Researcher: The target is ATP synthase subunit delta from Shouchella clausii.

Target sequence: MSNKAVANRYAVALFELAEEKGQTDVFERELELVQEVFETTPQLETVLAQPGLAADKKQALLRDAFQAHLSPAVMNTINLLMERGRYSEIVGLAGEYKQLNDDKKGIAEATVFSVKALSDSEKNQIAAVFAPKAGKRELRVVNVVDSALIGGLKVRVGDRVFDGSIQGQLKRLEKQLVAGQ

Starting minibinder: MSSSSDDDDDEDLERRFRRMIRESPPDSLFRRAAEKILDAYQNSKDPEFRQFVKVLFKILLFLANRAERVRRQ

Modeller: Every structure and binding outcome here is a prediction, not a measurement.

Researcher: The first trial is F52Y. The binder's F52, in helix 3, rests against target V47, K58 and L61. What happens?

Modeller: Computed binding goes down sharply, and the substitution is dropped. The binder cannot be placed reliably, so its contacts are unknown. The added hydroxyl may be costly to bury among greasy side chains.

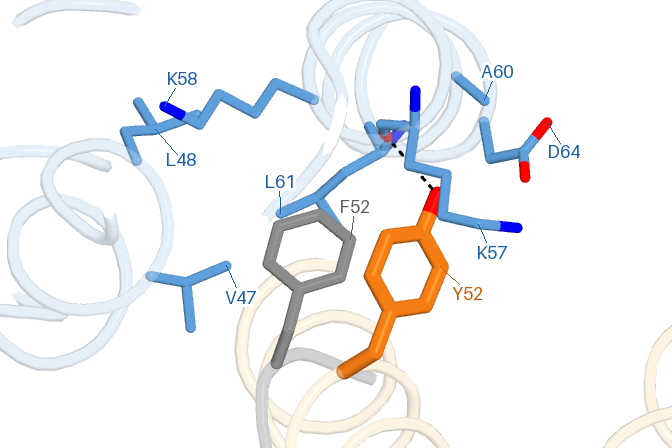
F52Y near target V47, K58 and L61, with the old side chain gray, the new one orange and target residues blue. Only one of the repeated predictions is pictured each time, with dashes for its possible hydrogen bonds; the discussion ignores those that don't recur across predictions.

Researcher: What about L63M/R66S in helix 3? L63 touches target L33 and H69, while R66 meets target L33 and forms a salt bridge with E36.

Modeller: Computed binding goes down, so we keep the start. M63 additionally reaches target V37, A65 and F66, but S66 only grazes L33. Losing the salt bridge may outweigh the extra packing, though neither substitution is tested alone.

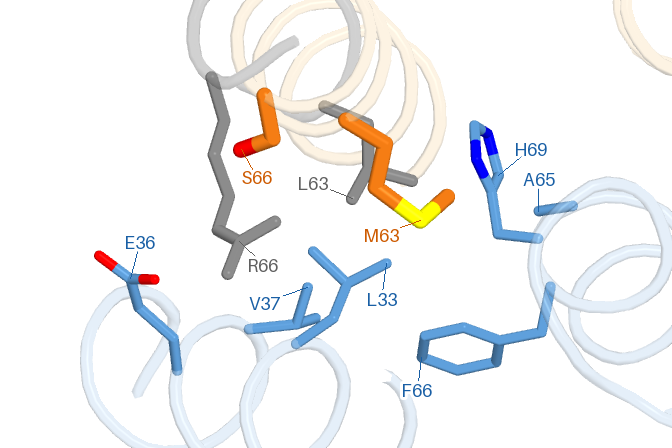
L63M/R66S with target L33, E36, V37 and H69.

Researcher: And L60F? This helix 3 leucine lies against target A65.

Modeller: Computed binding holds steady, and leucine stays. The ring still meets target A65, while binder I37 loses that contact. Extra bulk seems to offer little here.

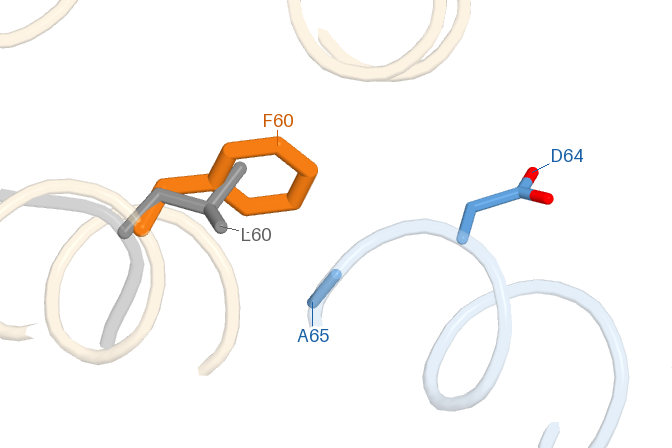
L60F beside target D64 and A65.

Researcher: In helix 2, L29 touches target A68 and F30 touches target H69. What does L29W/F30M do?

Modeller: It sends computed binding down and is discarded. W29 adds target Q67, and M30 still meets H69. A flexible methionine may fit histidine less well than a ring does, but the contacts don't explain the decline.

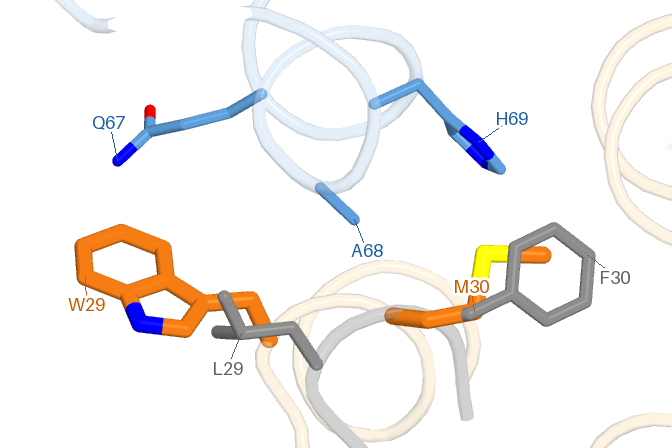
L29W/F30M with target Q67, A68 and H69.

Researcher: Next is I37L/L56V. I37, in helix 2, contacts target A65; L56, in helix 3, contacts target L61 and L62.

Modeller: Computed binding goes down, so both are rejected. L37 only skims target L61, and V56 skims L61, L62 and A65. Helix 2 also loses its contacts with target D64, A68 and H69. Despite gains near the target's Q50–G52 loop, the reshaped, shorter side chains probably loosen the central packing.

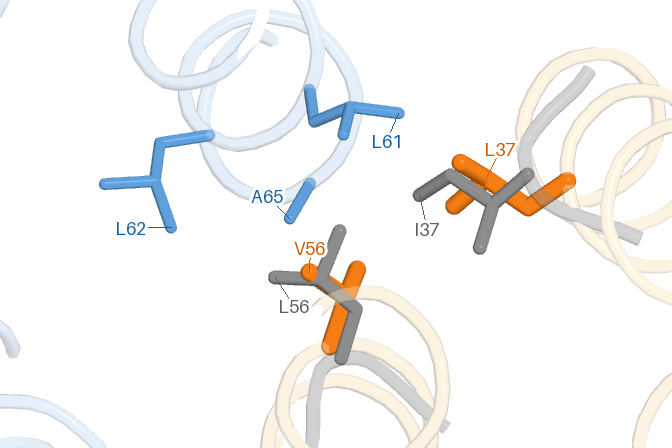
I37L/L56V facing target L61, L62 and A65.

Researcher: How does L60K/F62L fare? L60 touches target A65, and F62, also in helix 3, covers target E36, V37 and T40.

Modeller: Here computed binding goes down, and neither is kept. K60 hydrogen-bonds to target A65's backbone, L62 makes only glancing contacts, and binder K36 loses its salt bridge to target D64. Either the new charge or the reduced coverage could be responsible.

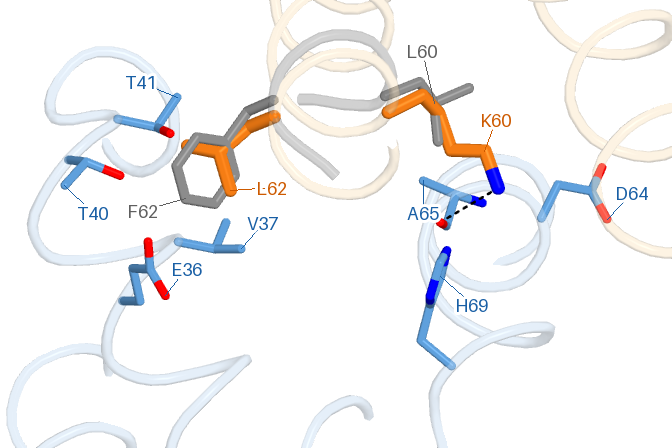
L60K/F62L with target E36, V37, T40 and A65.

Researcher: Suppose that same F62, over target E36, V37 and T40, becomes tyrosine: F62Y.

Modeller: Computed binding is essentially level, so phenylalanine remains. Y62 touches and hydrogen-bonds to target E36 but leaves V37 and T40. The polar gain may simply offset the lost packing.

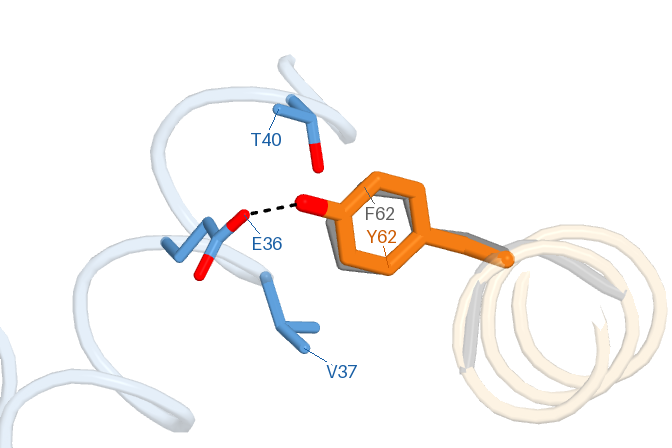
F62Y beside target E36, V37 and T40.

Researcher: What about L29V, at the leucine touching target A68?

Modeller: There is no real change in computed binding, and it isn't adopted. V29 meets target Q67 and A68, suggesting that a smaller hydrophobic side chain suffices.

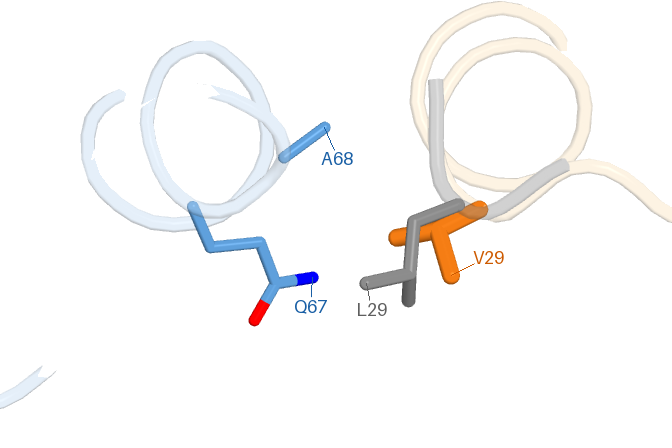
L29V near target Q67 and A68.

Researcher: Now D27G/A33G. D27 sits in a loop without lasting target contact, and A33, in helix 2, touches target D64.

Modeller: Computed binding goes up, making this the working design. G27 still has no stable contact and G33 just brushes target D64, which binder I37 now touches. Removing the methyl may let helix 2 settle differently, or the loop may benefit from flexibility; the effects can't be separated.

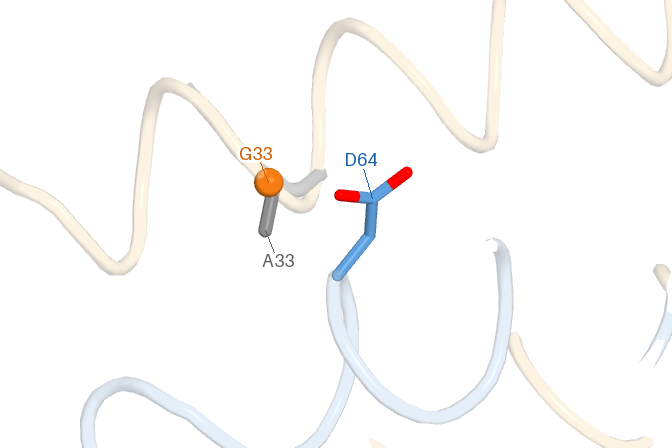
A33G, from the D27G/A33G pair, beside target D64.

Researcher: On that background, what does F49L do? F49, early in helix 3, contacts target L53, K57 and L61.

Modeller: Computed binding goes up, and F49L joins the working design. L49 keeps target L53 and K57 but releases L61. Binder E48 now hydrogen-bonds to the backbone of target G52 and L53, so the smaller side chain plausibly lets this helix end approach the target's loop.

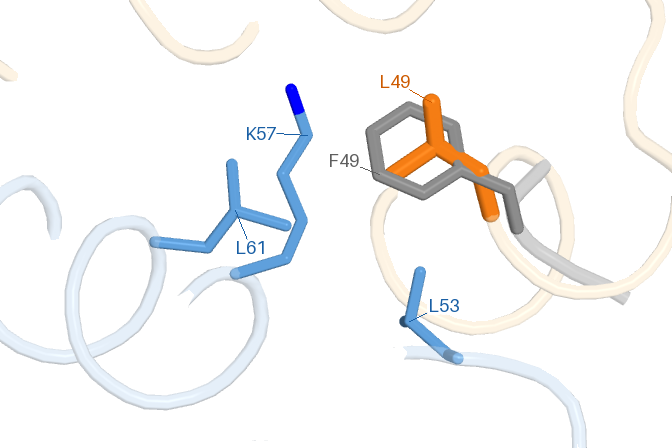
F49L with target L53, K57 and L61.

Researcher: Next comes V55I/L60M. V55, in helix 3, sits against target Q43, L44 and V47, and L60 against target A65.

Modeller: Computed binding hardly moves, so the working design stands. Both replacements keep those partners. Binder Q51 gains target V47, while binder E48 loses target Q50 and its hydrogen bond to G52, perhaps a roughly even trade.

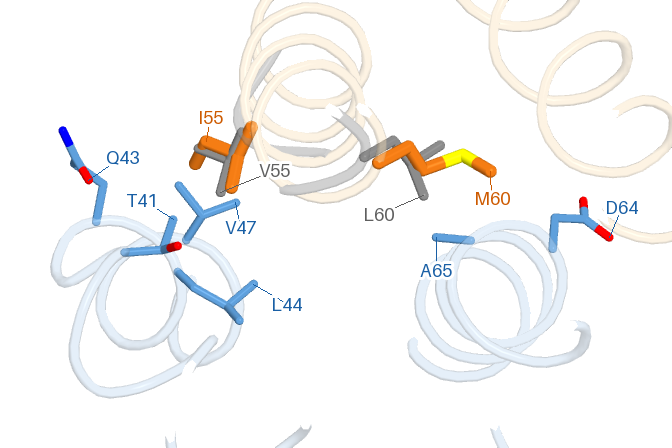
V55I/L60M with target Q43, L44, V47 and A65.

Researcher: And Y41F/V55I? Y41, in helix 2, has no persistent target contact; V55 again touches target Q43, L44 and V47.

Modeller: This pair takes computed binding down and is set aside. F41 makes no steady contact, I55 keeps its neighbours, and binder E48 loses the same loop contacts. Since V55I was tolerated alongside L60M, the missing tyrosine hydroxyl may matter indirectly, but that is uncertain.

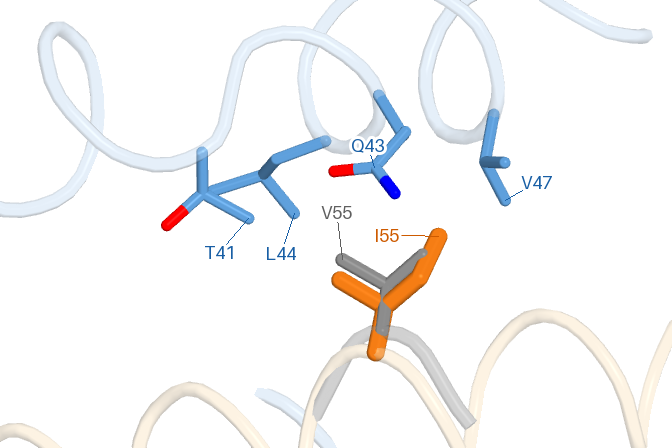
V55I, from the Y41F/V55I pair, near target Q43, L44 and V47.

Researcher: What about K58R/F62R in helix 3? K58 grazes target Q43, and F62 now rests on target E36.

Modeller: Computed binding stays about the same, and we carry neither forward. R58 has no lasting contact, R62 hydrogen-bonds to target T40 and T41, and binder R66 leaves target L33. This polar edge appears to accept hydrogen bonds in place of ring packing.

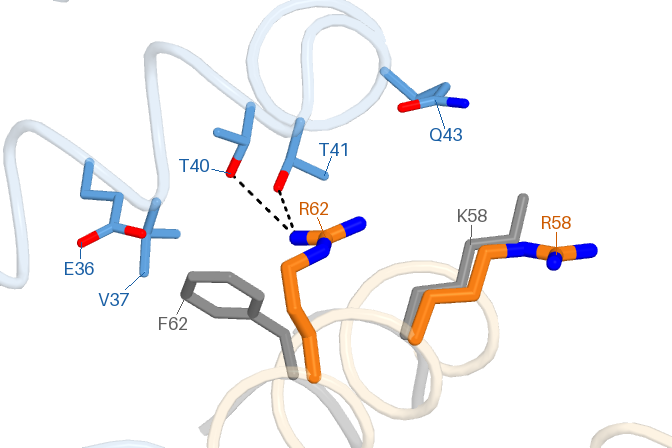
K58R/F62R with target E36, T40, T41 and Q43.

Researcher: Consider L29I/F52I. L29 touches target Q67 and A68, while F52 nestles among target V47, L48, L53, K58, L61 and L62.

Modeller: Computed binding goes down steeply, and the pair is dropped. The binder shifts: I52 retains only target L53 and L61, and binder I29 and F30 lose their contacts. Isoleucine, branched next to the backbone, may fit the pocket poorly, although L29I could contribute.

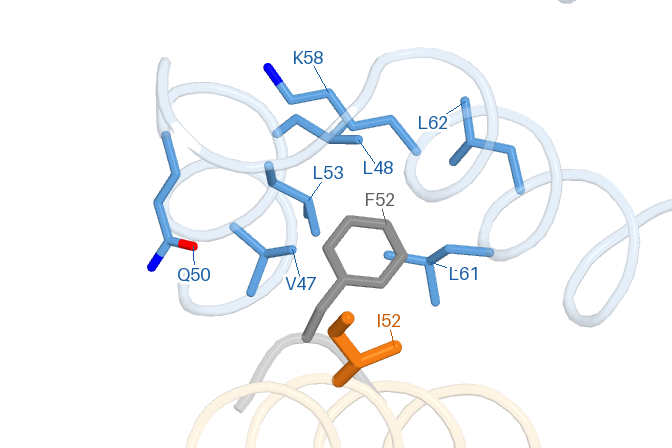
F52I, from the L29I/F52I pair, among target V47, L48, L53, K58, L61 and L62.

Researcher: How about F52L alone, in that same pocket?

Modeller: It leaves computed binding roughly unchanged, so F52 stays. L52 holds target V47, L53, K58 and L61, and binder Q51 gains target V47 and a hydrogen bond to Q50. The pocket apparently needs a suitably shaped nonpolar side chain, but not necessarily an aromatic one.

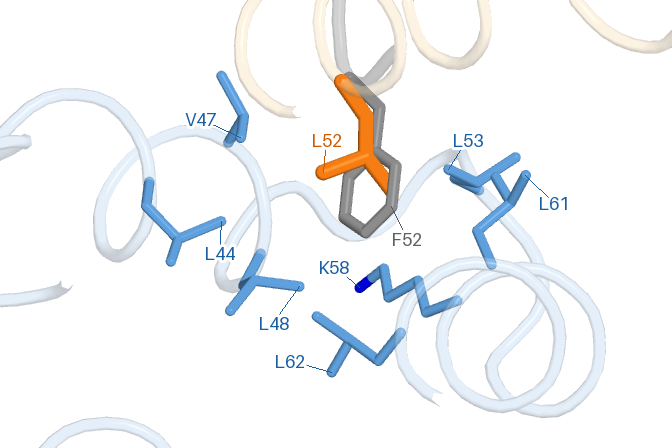
F52L among target V47, L53, K58 and L61.

Researcher: And E48L? E48, in helix 3, touches target Q50 and G52 and hydrogen-bonds to the backbone of G52 and L53.

Modeller: Computed binding shows little difference, and glutamate is retained. The leucine touches only target G52. Those hydrogen bonds thus seem dispensable, which cautions against crediting them alone for the gain from F49L.

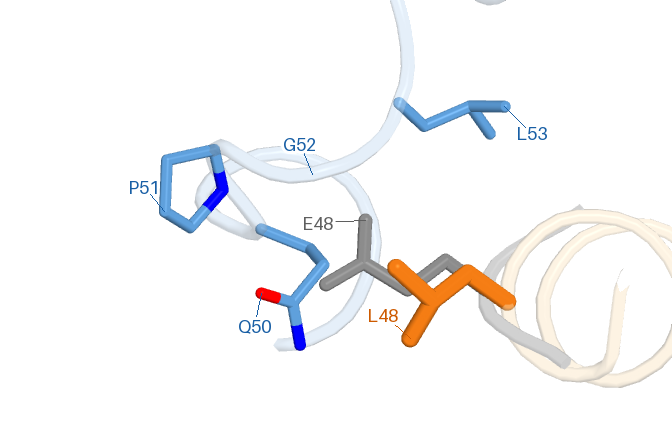
E48L beside target Q50, G52 and L53.

Researcher: Which design comes out best overall?

Modeller: The one carrying D27G/A33G/F49L. Its computed binding is far above the start's, with a confidently predicted interface.

Final sequence: MSSSSDDDDDEDLERRFRRMIRESPPGSLFRRGAEKILDAYQNSKDPELRQFVKVLFKILLFLANRAERVRRQ

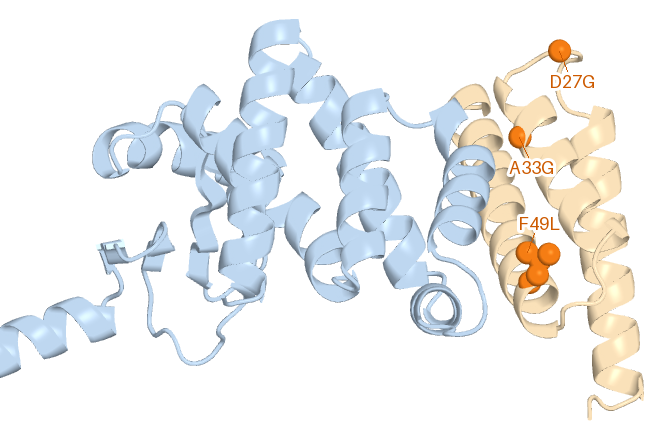
The final complex, with the target pale blue, the binder pale orange and side chains that differ from the start as orange spheres.

Researcher: What does this target want from a binder?

Modeller: The predictions favor a hydrophobic helix 3 face, with phenylalanine or leucine at binder position 52, between target V47 and L61. Binder V55, L56, I59 and L63 continue that face, though I59 is never varied. At binder position 49, leucine is preferred to phenylalanine. Helix 2 contributes L29, F30 and I37 along target D64 to H69, and glycines at binder positions 27 and 33 help as a pair.

Binder position 60 accepts several nonpolar side chains, 62 tolerates tyrosine or arginine, and 48 need not be charged. Avoid tyrosine at 52. Less certainly, because they come from paired substitutions, the predictions argue against isoleucine at 52, shortening L56, putting lysine at 60, and giving up the salt bridge between binder R66 and target E36.